# Side-chain swaps in an antibody Fv against a 2OG-Fe(II) oxygenase

The target, a 2OG-Fe(II) oxygenase from Gammaproteobacteria: MLLLQSMWPLPFDVYVLRFRTGSEIAPHTDPVSIGRHFRCNVVIWRAQEGGEFVCAAPIFASRRIKLFRPDACEHSVTRVVRGTRYVLSIGWVRRSDSLSARRPRSS

The starting Fv: VH: EVKLQESGGGLVQPGGSLKLSCATSGFTFDDYQMYWVRQTPEKRLEWVAYINLFGIQKYYPDTVKGRFTISRDNAKNTLYLQMSRLKSEDTAMYYCARGFGNPKDAYWGQGTTVTVSS VL: DIVLTQSPSSLSASLGDTITITCHASQNVYNFFSWYQQKPGNIPKLLIYKASKLHTGVPSRFSGSGSGTGFTLTISSLQPEDIATYYCQQYIENIVTFGGGTKLEIK

The two are predicted to dock like this:
Amino acid sequence: MLLLQSMWPLPFDVYVLRFRTGSEIAPHTDPVSIGRHFRCNVVIWRAQEGGEFVCAAPIFASRRIKLFRPDACEHSVTRVVRGTRYVLSIGWVRRSDSLSARRPRSS
Amino acid sequence: EVKLQESGGGLVQPGGSLKLSCATSGFTFDDYQMYWVRQTPEKRLEWVAYINLFGIQKYYPDTVKGRFTISRDNAKNTLYLQMSRLKSEDTAMYYCARGFGNPKDAYWGQGTTVTVSS
Amino acid sequence: DIVLTQSPSSLSASLGDTITITCHASQNVYNFFSWYQQKPGNIPKLLIYKASKLHTGVPSRFSGSGSGTGFTLTISSLQPEDIATYYCQQYIENIVTFGGGTKLEIK
């Protein structure tokens, strides 16, 4: 559940996400049309049970911080069995080379 | 075409050191997390080092921790493995690899042989 | 520390047989699991990723199943070119481990 979003015109987005008991996010990716999507998740408050972030290949991982590519890495949050999870999520898109706007092989 | 070319292997005495290199081309090196994997004479596959795309986070199994150091030079598109205090158990074919976290995009080099023998 | 226990270590079967190879993970790896084939003198080749998805060009007689801690590779209608050593691999959160291998022999 989205609780907070960054203000325009910042070059990044910021969310505070709440995951109540019973919440989950199925495995998915978040593709972008241009560039590379980076996201840093900081766990503000852990659920008592469940609510684990799952990703095969985070760029950086620690107990509370996961930096990853939502556009390239399948990721999920396991069901919150007990408690509530709060996450500060900061995302940005790193621009691709301007030459990438030329038509690559599309057919 | 993706190319991973390992070099720097050879015969070394126990306690010695070697530095392996992996020259890469045909892809954007900075976008890939990189690995060293070895295959022993008994044909066991063993992961020995990981480095993230920024060179900030590195992991090693306990068998080599403190003896091996992975590093990368993104300006030269090159991955390195510094091996120190080598043991006979470190004898293997050493491969550099990219991208195990997205297996469809994983790629292995051809390997370089390290032999640790008196 | 995730340990993969692969069995059997060797297997002898006849052409046309169906065989299975199993792999047990000491911890939940979800579906971040791969199977590799290695023929003598070659580097390992990816067969299966995400536990059950066939890599491009892999014959449909190969199939994978399982999730969490238990995984199975099935090869049906064995062919002479299937003589190889097979390895399981987990790849959760950038840590990669391999099973001990299964050497498959025909006859």

All structures and binding outcomes here were predicted by computation, and none came from an assay. Numbering runs sequentially along each chain rather than following an antibody scheme. Binder residues carry the label VH or VL, and unlabelled residues belong to the target.

The site centred on Val54 to Ala61, where a short loop, Cys55 to Pro58, joined two strands. VL Glu93 and VL Asn94 hydrogen-bonded to the loop's backbone, while CDR-H2 gathered around Ile59. Salt bridges flanked this mostly nonpolar stretch: VH Asp31 with Arg36, VL Glu93 with Lys66, and VL Lys50 with Glu74.

Each mutant was built from and compared with the template, meaning the best design so far, initially the starting Fv. Swaps were carried forward only when a mutant became the template.

## VH aspartate 31 to serine, VL tyrosine 30 to glycine

This mutant was far less likely to bind, by the model. VH Asp31 had paired with Arg36, and VL Tyr30 had rested against Val54 and Thr78. Serine has no charge and glycine no side chain, so either loss could have mattered. The mutant could not be placed reliably on the target.

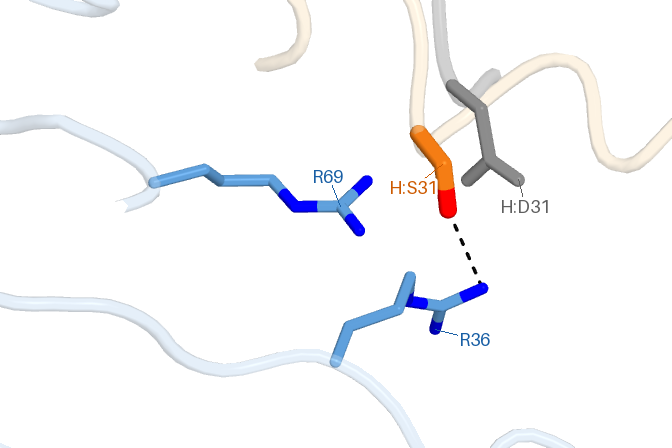
VH aspartate 31 to serine near Arg36 and Arg69, with the old side chain gray, the new one orange and target residues blue. Dashes in these pictures mark polar contacts in a single prediction; a bond that most other predictions lack is treated as absent in the text.

## VH tyrosine 50 to phenylalanine, VL asparagine 94 to leucine

These swaps were predicted to destabilize the complex, and its geometry became uncertain. VH Tyr50 had only grazed Pro58 and Ile59, whereas VL Asn94 had touched Ala57 and bonded to the backbone of Ala56 and Pro58. Leucine resembles asparagine in size, but its side chain cannot hydrogen-bond, a plausible cost here.

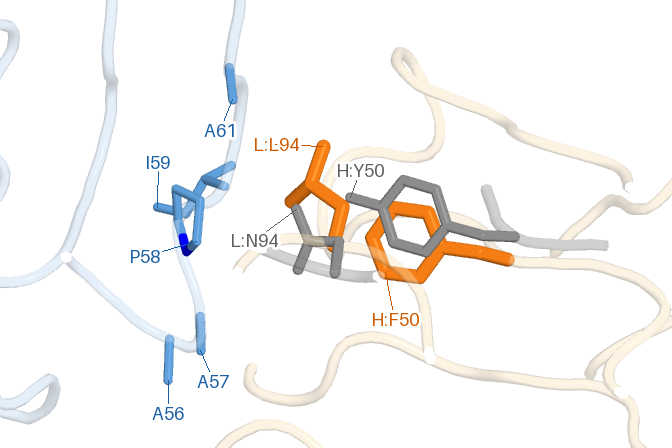
VL asparagine 94 to leucine and VH tyrosine 50 to phenylalanine, beside Ala56 through Ile59.

## VH phenylalanine 54 to tyrosine, glutamine 57 to asparagine and glycine 101 to isoleucine; VL glutamate 93 to threonine

The model made binding much less likely and offered no dependable pose. Threonine removed the charge that VL Glu93 had presented to Lys66, and shortening VH Gln57 may have put the Ala61 backbone out of reach. The other swaps added bulk near Ile59, Ala56 and Ala57, so the cause remained unresolved.

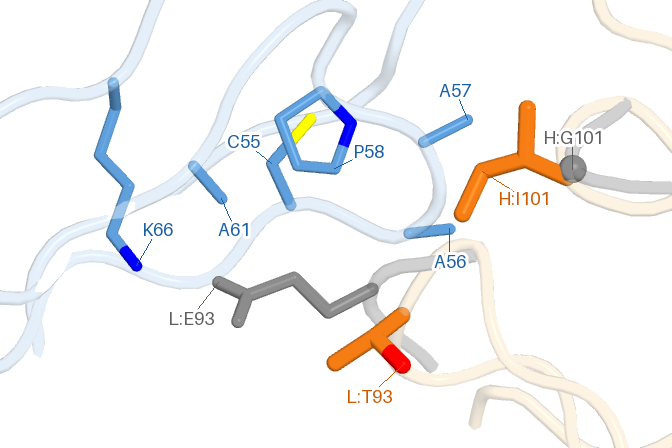
VL glutamate 93 to threonine and VH glycine 101 to isoleucine, laid onto the template's pose near Ala56, Ala57 and Lys66.

## VH glutamine 33 to tryptophan, VL glutamate 93 to phenylalanine

A large destabilization was predicted, leaving the new contacts unknown. Phenylalanine could not replace the salt bridge from VL Glu93 to Lys66. VH Gln33 had lightly touched Ala57, Pro58 and Ile59, and tryptophan may have been too large for that space.

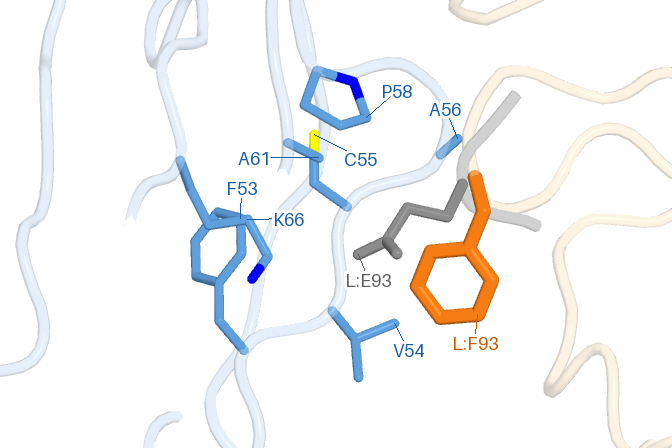
VL glutamate 93 to phenylalanine, with Ala56, Pro58 and Lys66.

## VH alanine 106 to valine, VL histidine 55 to lysine

By the model, this mutant was about as likely to bind as the template, which stayed in place. Neither position made lasting contact with the target before or after, consistent with the added bulk and charge making little difference.

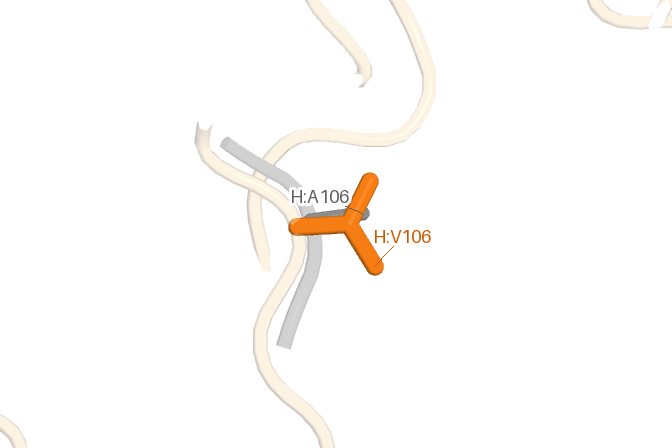
VH alanine 106 to valine, with no target residue close enough to draw.

## VL glutamate 93 to asparagine and asparagine 94 to lysine

This pair was predicted to destabilize the complex severely, and no trustworthy arrangement emerged. Both original residues had bonded to Ala56, main chain to main chain. Such bonds can survive a swap, but these swaps also removed an acid and added a positive charge, perhaps turning attraction to Lys66 into repulsion.

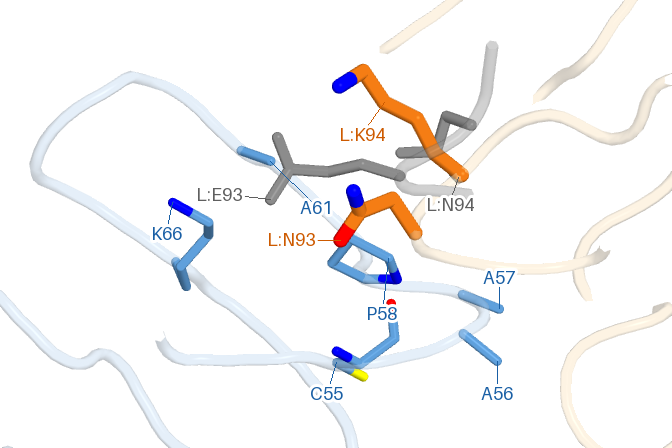
VL glutamate 93 to asparagine and asparagine 94 to lysine, near Ala56, Pro58 and Lys66.

## VH aspartate 31 to tyrosine and asparagine 102 to arginine; VL tyrosine 30 to valine and lysine 50 to asparagine

Binding became less likely in the model. VH Tyr31 lay against Arg36 and VL Asn50 hydrogen-bonded to Glu74, each replacing a salt bridge. VL Val30 met Pro27 instead of Val54 and Thr78. VH Arg102 leaned on Ala72 but brought positive charge close to Arg36 and Arg69. Poorer charge matching probably outweighed gains elsewhere, including a bond from VH Gln33 to the Ala57 backbone.

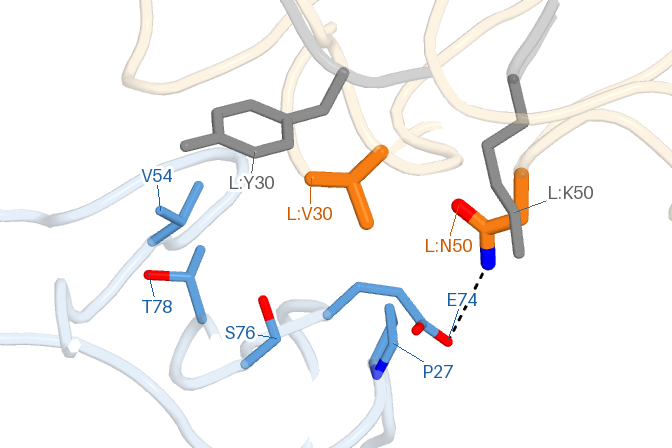
VL tyrosine 30 to valine and lysine 50 to asparagine, with Pro27, Val54, Glu74 and Thr78.

## VH glycine 101 to tyrosine, VL phenylalanine 32 to tyrosine

Together these swaps were predicted to stabilize the complex, and the mutant became the template. Where VH Gly101 had merely brushed Ala56 and Ala57, tyrosine reached Ala57, Arg69, Ala72 and Cys73, apparently filling unused space. VL Tyr32 kept Val54 and Ala56, lost Cys55 and gained a hydrogen bond to Glu74. Either swap could have contributed.

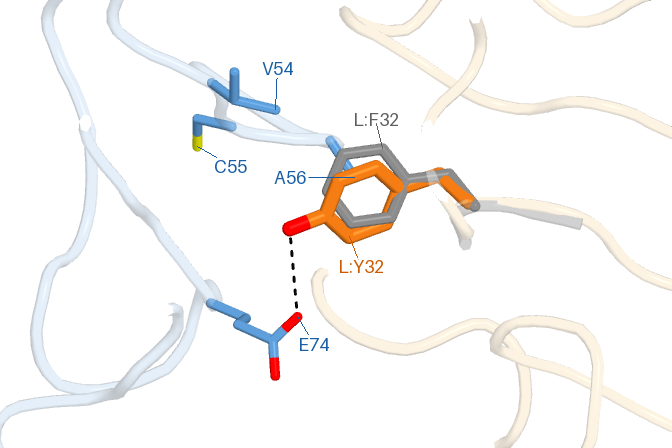
VL phenylalanine 32 to tyrosine, with Val54, Cys55, Ala56 and Glu74.

## VH glutamine 33 to phenylalanine, VL tyrosine 30 to phenylalanine

This mutant was more likely to bind, by the model, and took over as the template. VH Phe33 turned glancing contact with Ala57, Pro58 and Ile59 into close packing, as might suit a ring on a nonpolar patch. VL Phe30 held Val54 and Thr78 without the hydroxyl. Meanwhile VH Tyr59 lost a bond to the Ala61 backbone, and VL Tyr32 lost its packing against Val54.

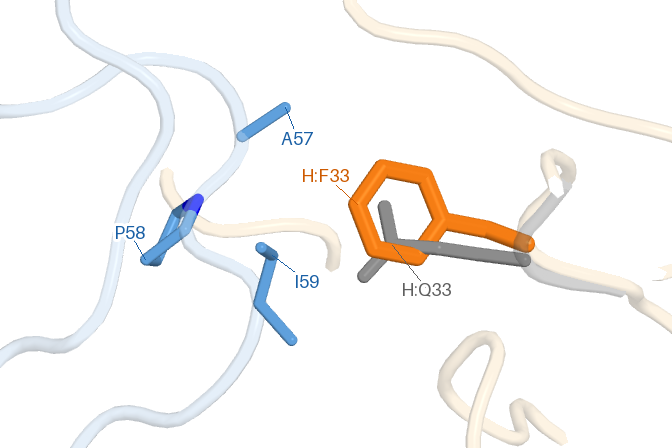
VH glutamine 33 to phenylalanine at Ala57, Pro58 and Ile59, with the old binder laid onto the new pose.

## VH tyrosine 32 to asparagine, phenylalanine 54 to isoleucine and tyrosine 101 to isoleucine; VL glutamate 93 to aspartate

The prediction was a much less stable complex of uncertain structure. VH Tyr32 had made no regular contact, but VH Phe54 had covered Ile59, and VH Tyr101 had spanned Ile59, Arg69, Ala72 and Cys73. Branched isoleucines may have replaced these rings poorly. VL Asp93 kept its charge but had less reach toward Lys66.

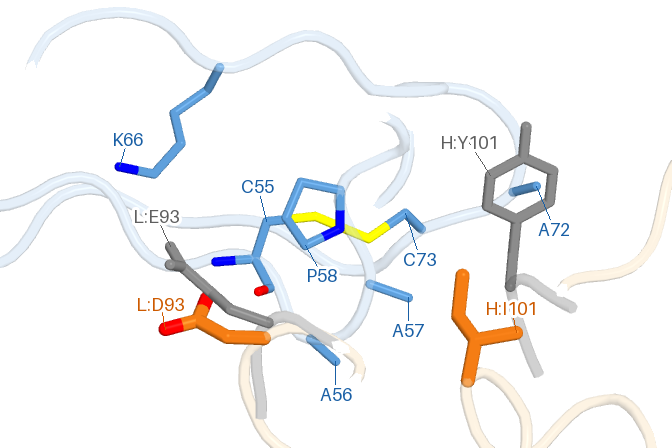
VH tyrosine 101 to isoleucine and VL glutamate 93 to aspartate, near Lys66, Ala72 and Cys73.

## VH tyrosine 50 to phenylalanine and glutamine 57 to aspartate; VL phenylalanine 30 to asparagine and tyrosine 91 to phenylalanine

The model judged this mutant far less likely to bind and could not settle its position. Both tyrosines had touched the target only lightly. Likelier causes were the loss of VL Phe30 from Val54 and Thr78, and of VH Gln57 from Phe60 and the Ala61 backbone. Aspartate is shorter than glutamine and lacks its side-chain hydrogen-bond donor.

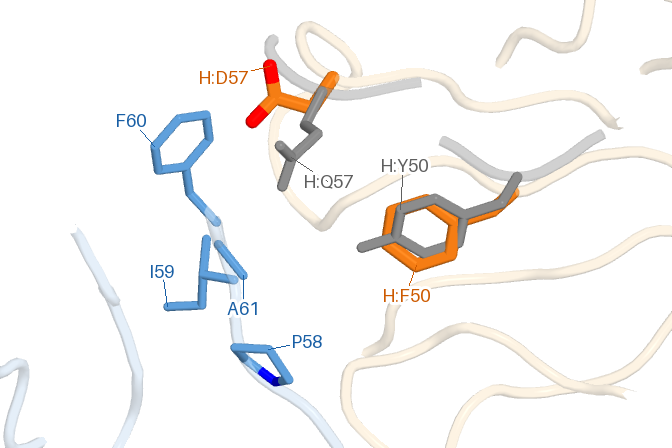
VH glutamine 57 to aspartate and tyrosine 50 to phenylalanine, beside Pro58 through Ala61.

## VH tyrosine 59 to lysine, phenylalanine 100 to tyrosine and tyrosine 101 to asparagine; VL tyrosine 32 to histidine

These swaps were predicted to destabilize the complex greatly, with no reliable structure to inspect. VH Tyr59 and VH Phe100 had been marginal contacts. Asparagine was probably too small to cover the surface under VH Tyr101, while histidine may have altered how VL position 32 met Ala56 and Glu74.

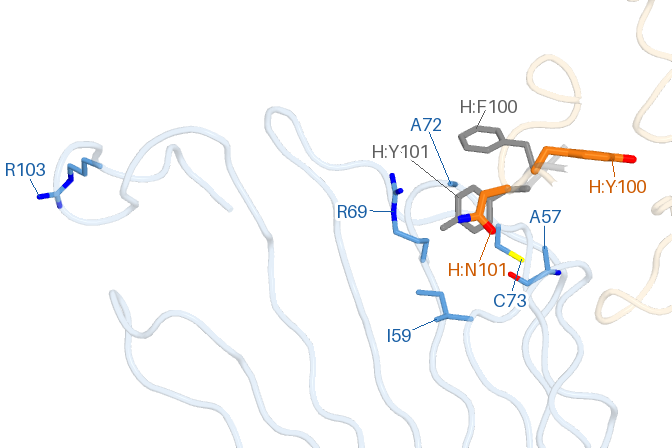
VH tyrosine 101 to asparagine and phenylalanine 100 to tyrosine, near Ile59, Arg69, Ala72 and Cys73.

## VH aspartate 31 to glutamate and isoleucine 56 to leucine; VL tyrosine 32 to isoleucine and isoleucine 92 to leucine

The model found binding more likely, so this mutant became the template. VH Glu31 preserved the Arg36 salt bridge, and VL Ile32 stayed on Ala56 while giving up Glu74, suggesting that hydrogen bond was dispensable. Neither leucine made much contact. Elsewhere, VH Tyr59 regained its bond to the Ala61 backbone, and VL Glu93 added a main-chain bond with Cys55. The benefit may therefore have been indirect.

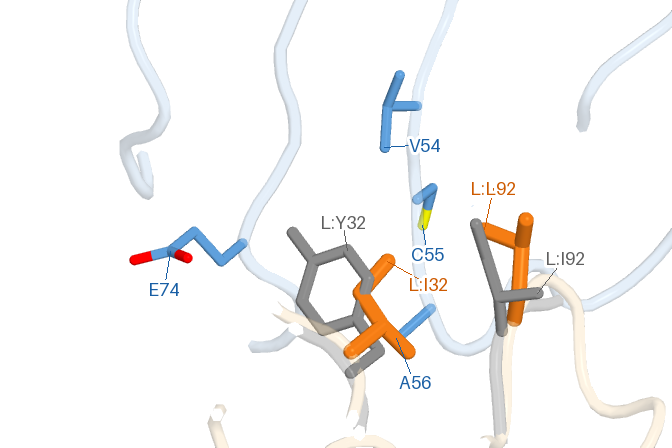
VL tyrosine 32 to isoleucine and isoleucine 92 to leucine, with Val54, Cys55, Ala56 and Glu74.

## VH glutamate 31 to lysine, tyrosine 50 to leucine and tyrosine 101 to asparagine; VL leucine 92 to glycine

This combination was far less likely to bind, by the model, and its placement was unclear. Lysine put a positive charge where VH Glu31 had paired with Arg36, and the broadly packed VH Tyr101 ring was removed. Either seemed a likelier cause than the swaps at the other, lightly touching positions.

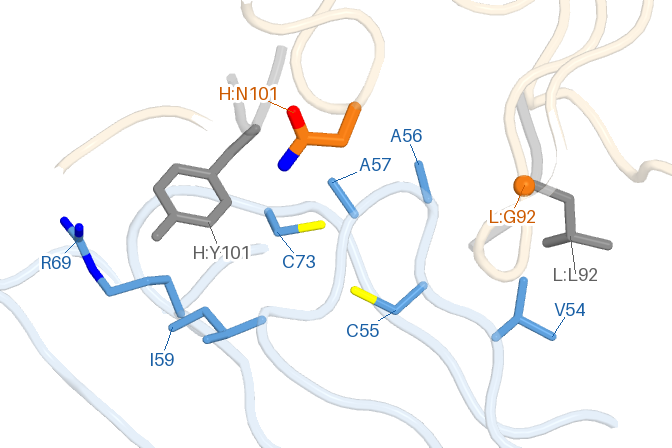
VH tyrosine 101 to asparagine and VL leucine 92 to glycine, laid onto the template's pose near Val54, Ile59 and Arg69.

## VH phenylalanine 33 to isoleucine and tyrosine 59 to alanine

Strong destabilization was predicted for this pair. VH Ile33 only skimmed Ala57, Pro58 and Ile59, where the ring had fitted closely, and VH Ala59 lost the bond to Ala61. VH Tyr101 also stopped packing against Ile59. Extra contact between VH Glu31 and Arg36 apparently could not compensate for the looser centre.

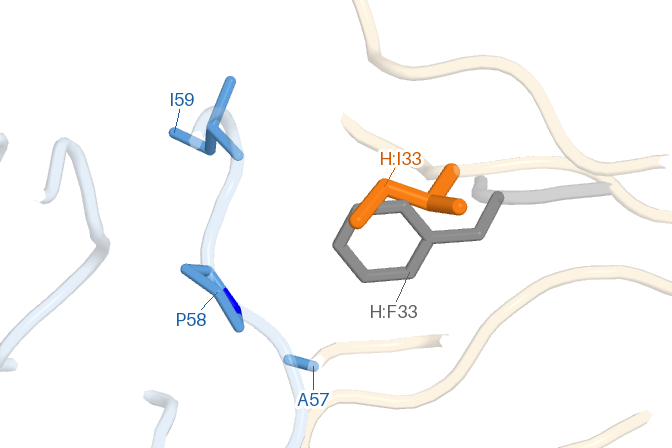
VH phenylalanine 33 to isoleucine, with Ala57, Pro58 and Ile59.

## VH phenylalanine 33 to valine, VL glutamate 93 to proline

The modelled likelihood of binding fell sharply, and no convincing pose remained. Valine offered Ala57, Pro58 and Ile59 less surface than the ring had. Proline lacks both a charge and a backbone amide hydrogen, so it could not pair with Lys66 and may have disrupted the main-chain bonds to Cys55 and Ala56.

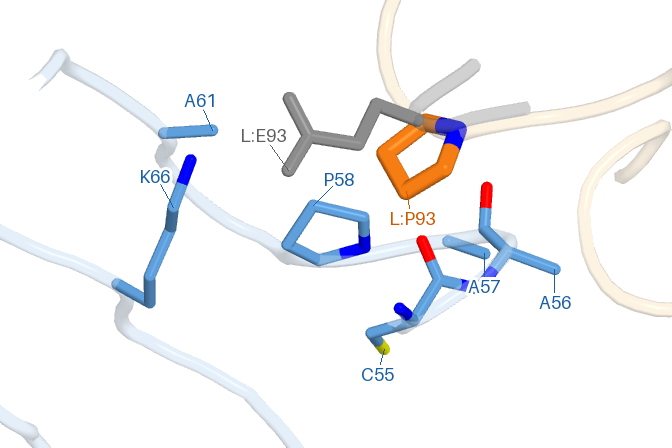
VL glutamate 93 to proline, laid onto the template's pose near Cys55, Ala56 and Lys66.

## VH asparagine 52 to isoleucine, VL lysine 50 to threonine

These swaps were predicted to destabilize the complex heavily. VH Ile52 lost the hydrogen bond to the Ile59 backbone, and VL Thr50 lost the Glu74 salt bridge. Although VL Ile32 picked up Val54, VH Leu53 came away from Ile59, and the bonds from VH Tyr59 to Ala61 and VL Glu93 to Cys55 disappeared. The original polar contacts may have helped align the wider interface.

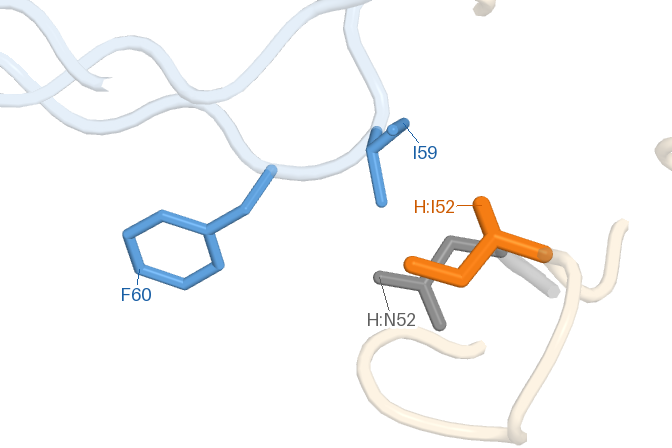
VH asparagine 52 to isoleucine, with Ile59 and Phe60.

## The final design

The best design was the last template, far more likely to bind than the starting Fv, by the model. It carried VH aspartate 31 to glutamate, glutamine 33 to phenylalanine, isoleucine 56 to leucine and glycine 101 to tyrosine, with VL tyrosine 30 to phenylalanine, phenylalanine 32 to isoleucine and isoleucine 92 to leucine. Its interface was predicted with confidence.

Its sequence: VH: EVKLQESGGGLVQPGGSLKLSCATSGFTFDEYFMYWVRQTPEKRLEWVAYINLFGLQKYYPDTVKGRFTISRDNAKNTLYLQMSRLKSEDTAMYYCARGFYNPKDAYWGQGTTVTVSS VL: DIVLTQSPSSLSASLGDTITITCHASQNVFNIFSWYQQKPGNIPKLLIYKASKLHTGVPSRFSGSGSGTGFTLTISSLQPEDIATYYCQQYLENIVTFGGGTKLEIK

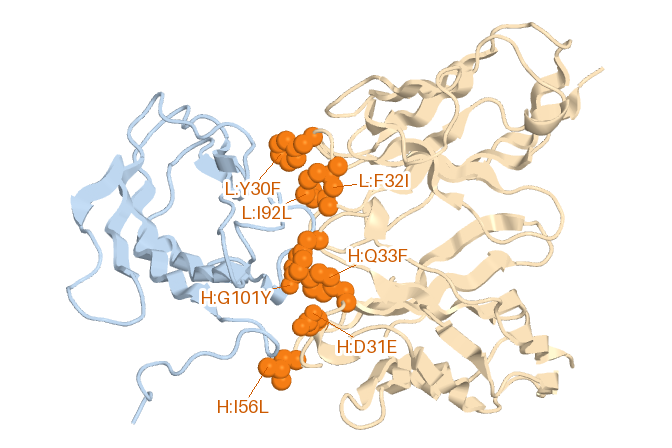
The whole final complex, with the target pale blue, the binder pale orange and side chains that differ from the start as orange spheres.

## What this target wants from a binder

Because swaps always came in groups, preferences at single positions remain inferences. The predictions favored aromatic rings over the site's nonpolar surfaces: VH Phe33 on Ala57 through Ile59, VH Tyr101 across Ile59, Arg69, Ala72 and Cys73, and VL Phe30 on Val54 and Thr78. VH Leu53 and VH Phe54 also covered Ile59, while isoleucine sufficed at VL position 32 against Ala56.

They also favored matched charges, with an acid at VH position 31 for Arg36, VL Glu93 for Lys66 and VL Lys50 for Glu74. Hydrogen bonds to the target's backbone came from VH Asn52, VH Gln57, VH Tyr59, VL Glu93 and VL Asn94.

The predictions argued against removing those charges or hydrogen-bonding groups, placing positive side chains near Arg36, Lys66 or Arg69, and trading the rings at VH 33, VH 101 or VL 30 for smaller side chains. Every mutant that replaced VL Glu93, even with aspartate, was predicted to be far less likely to bind.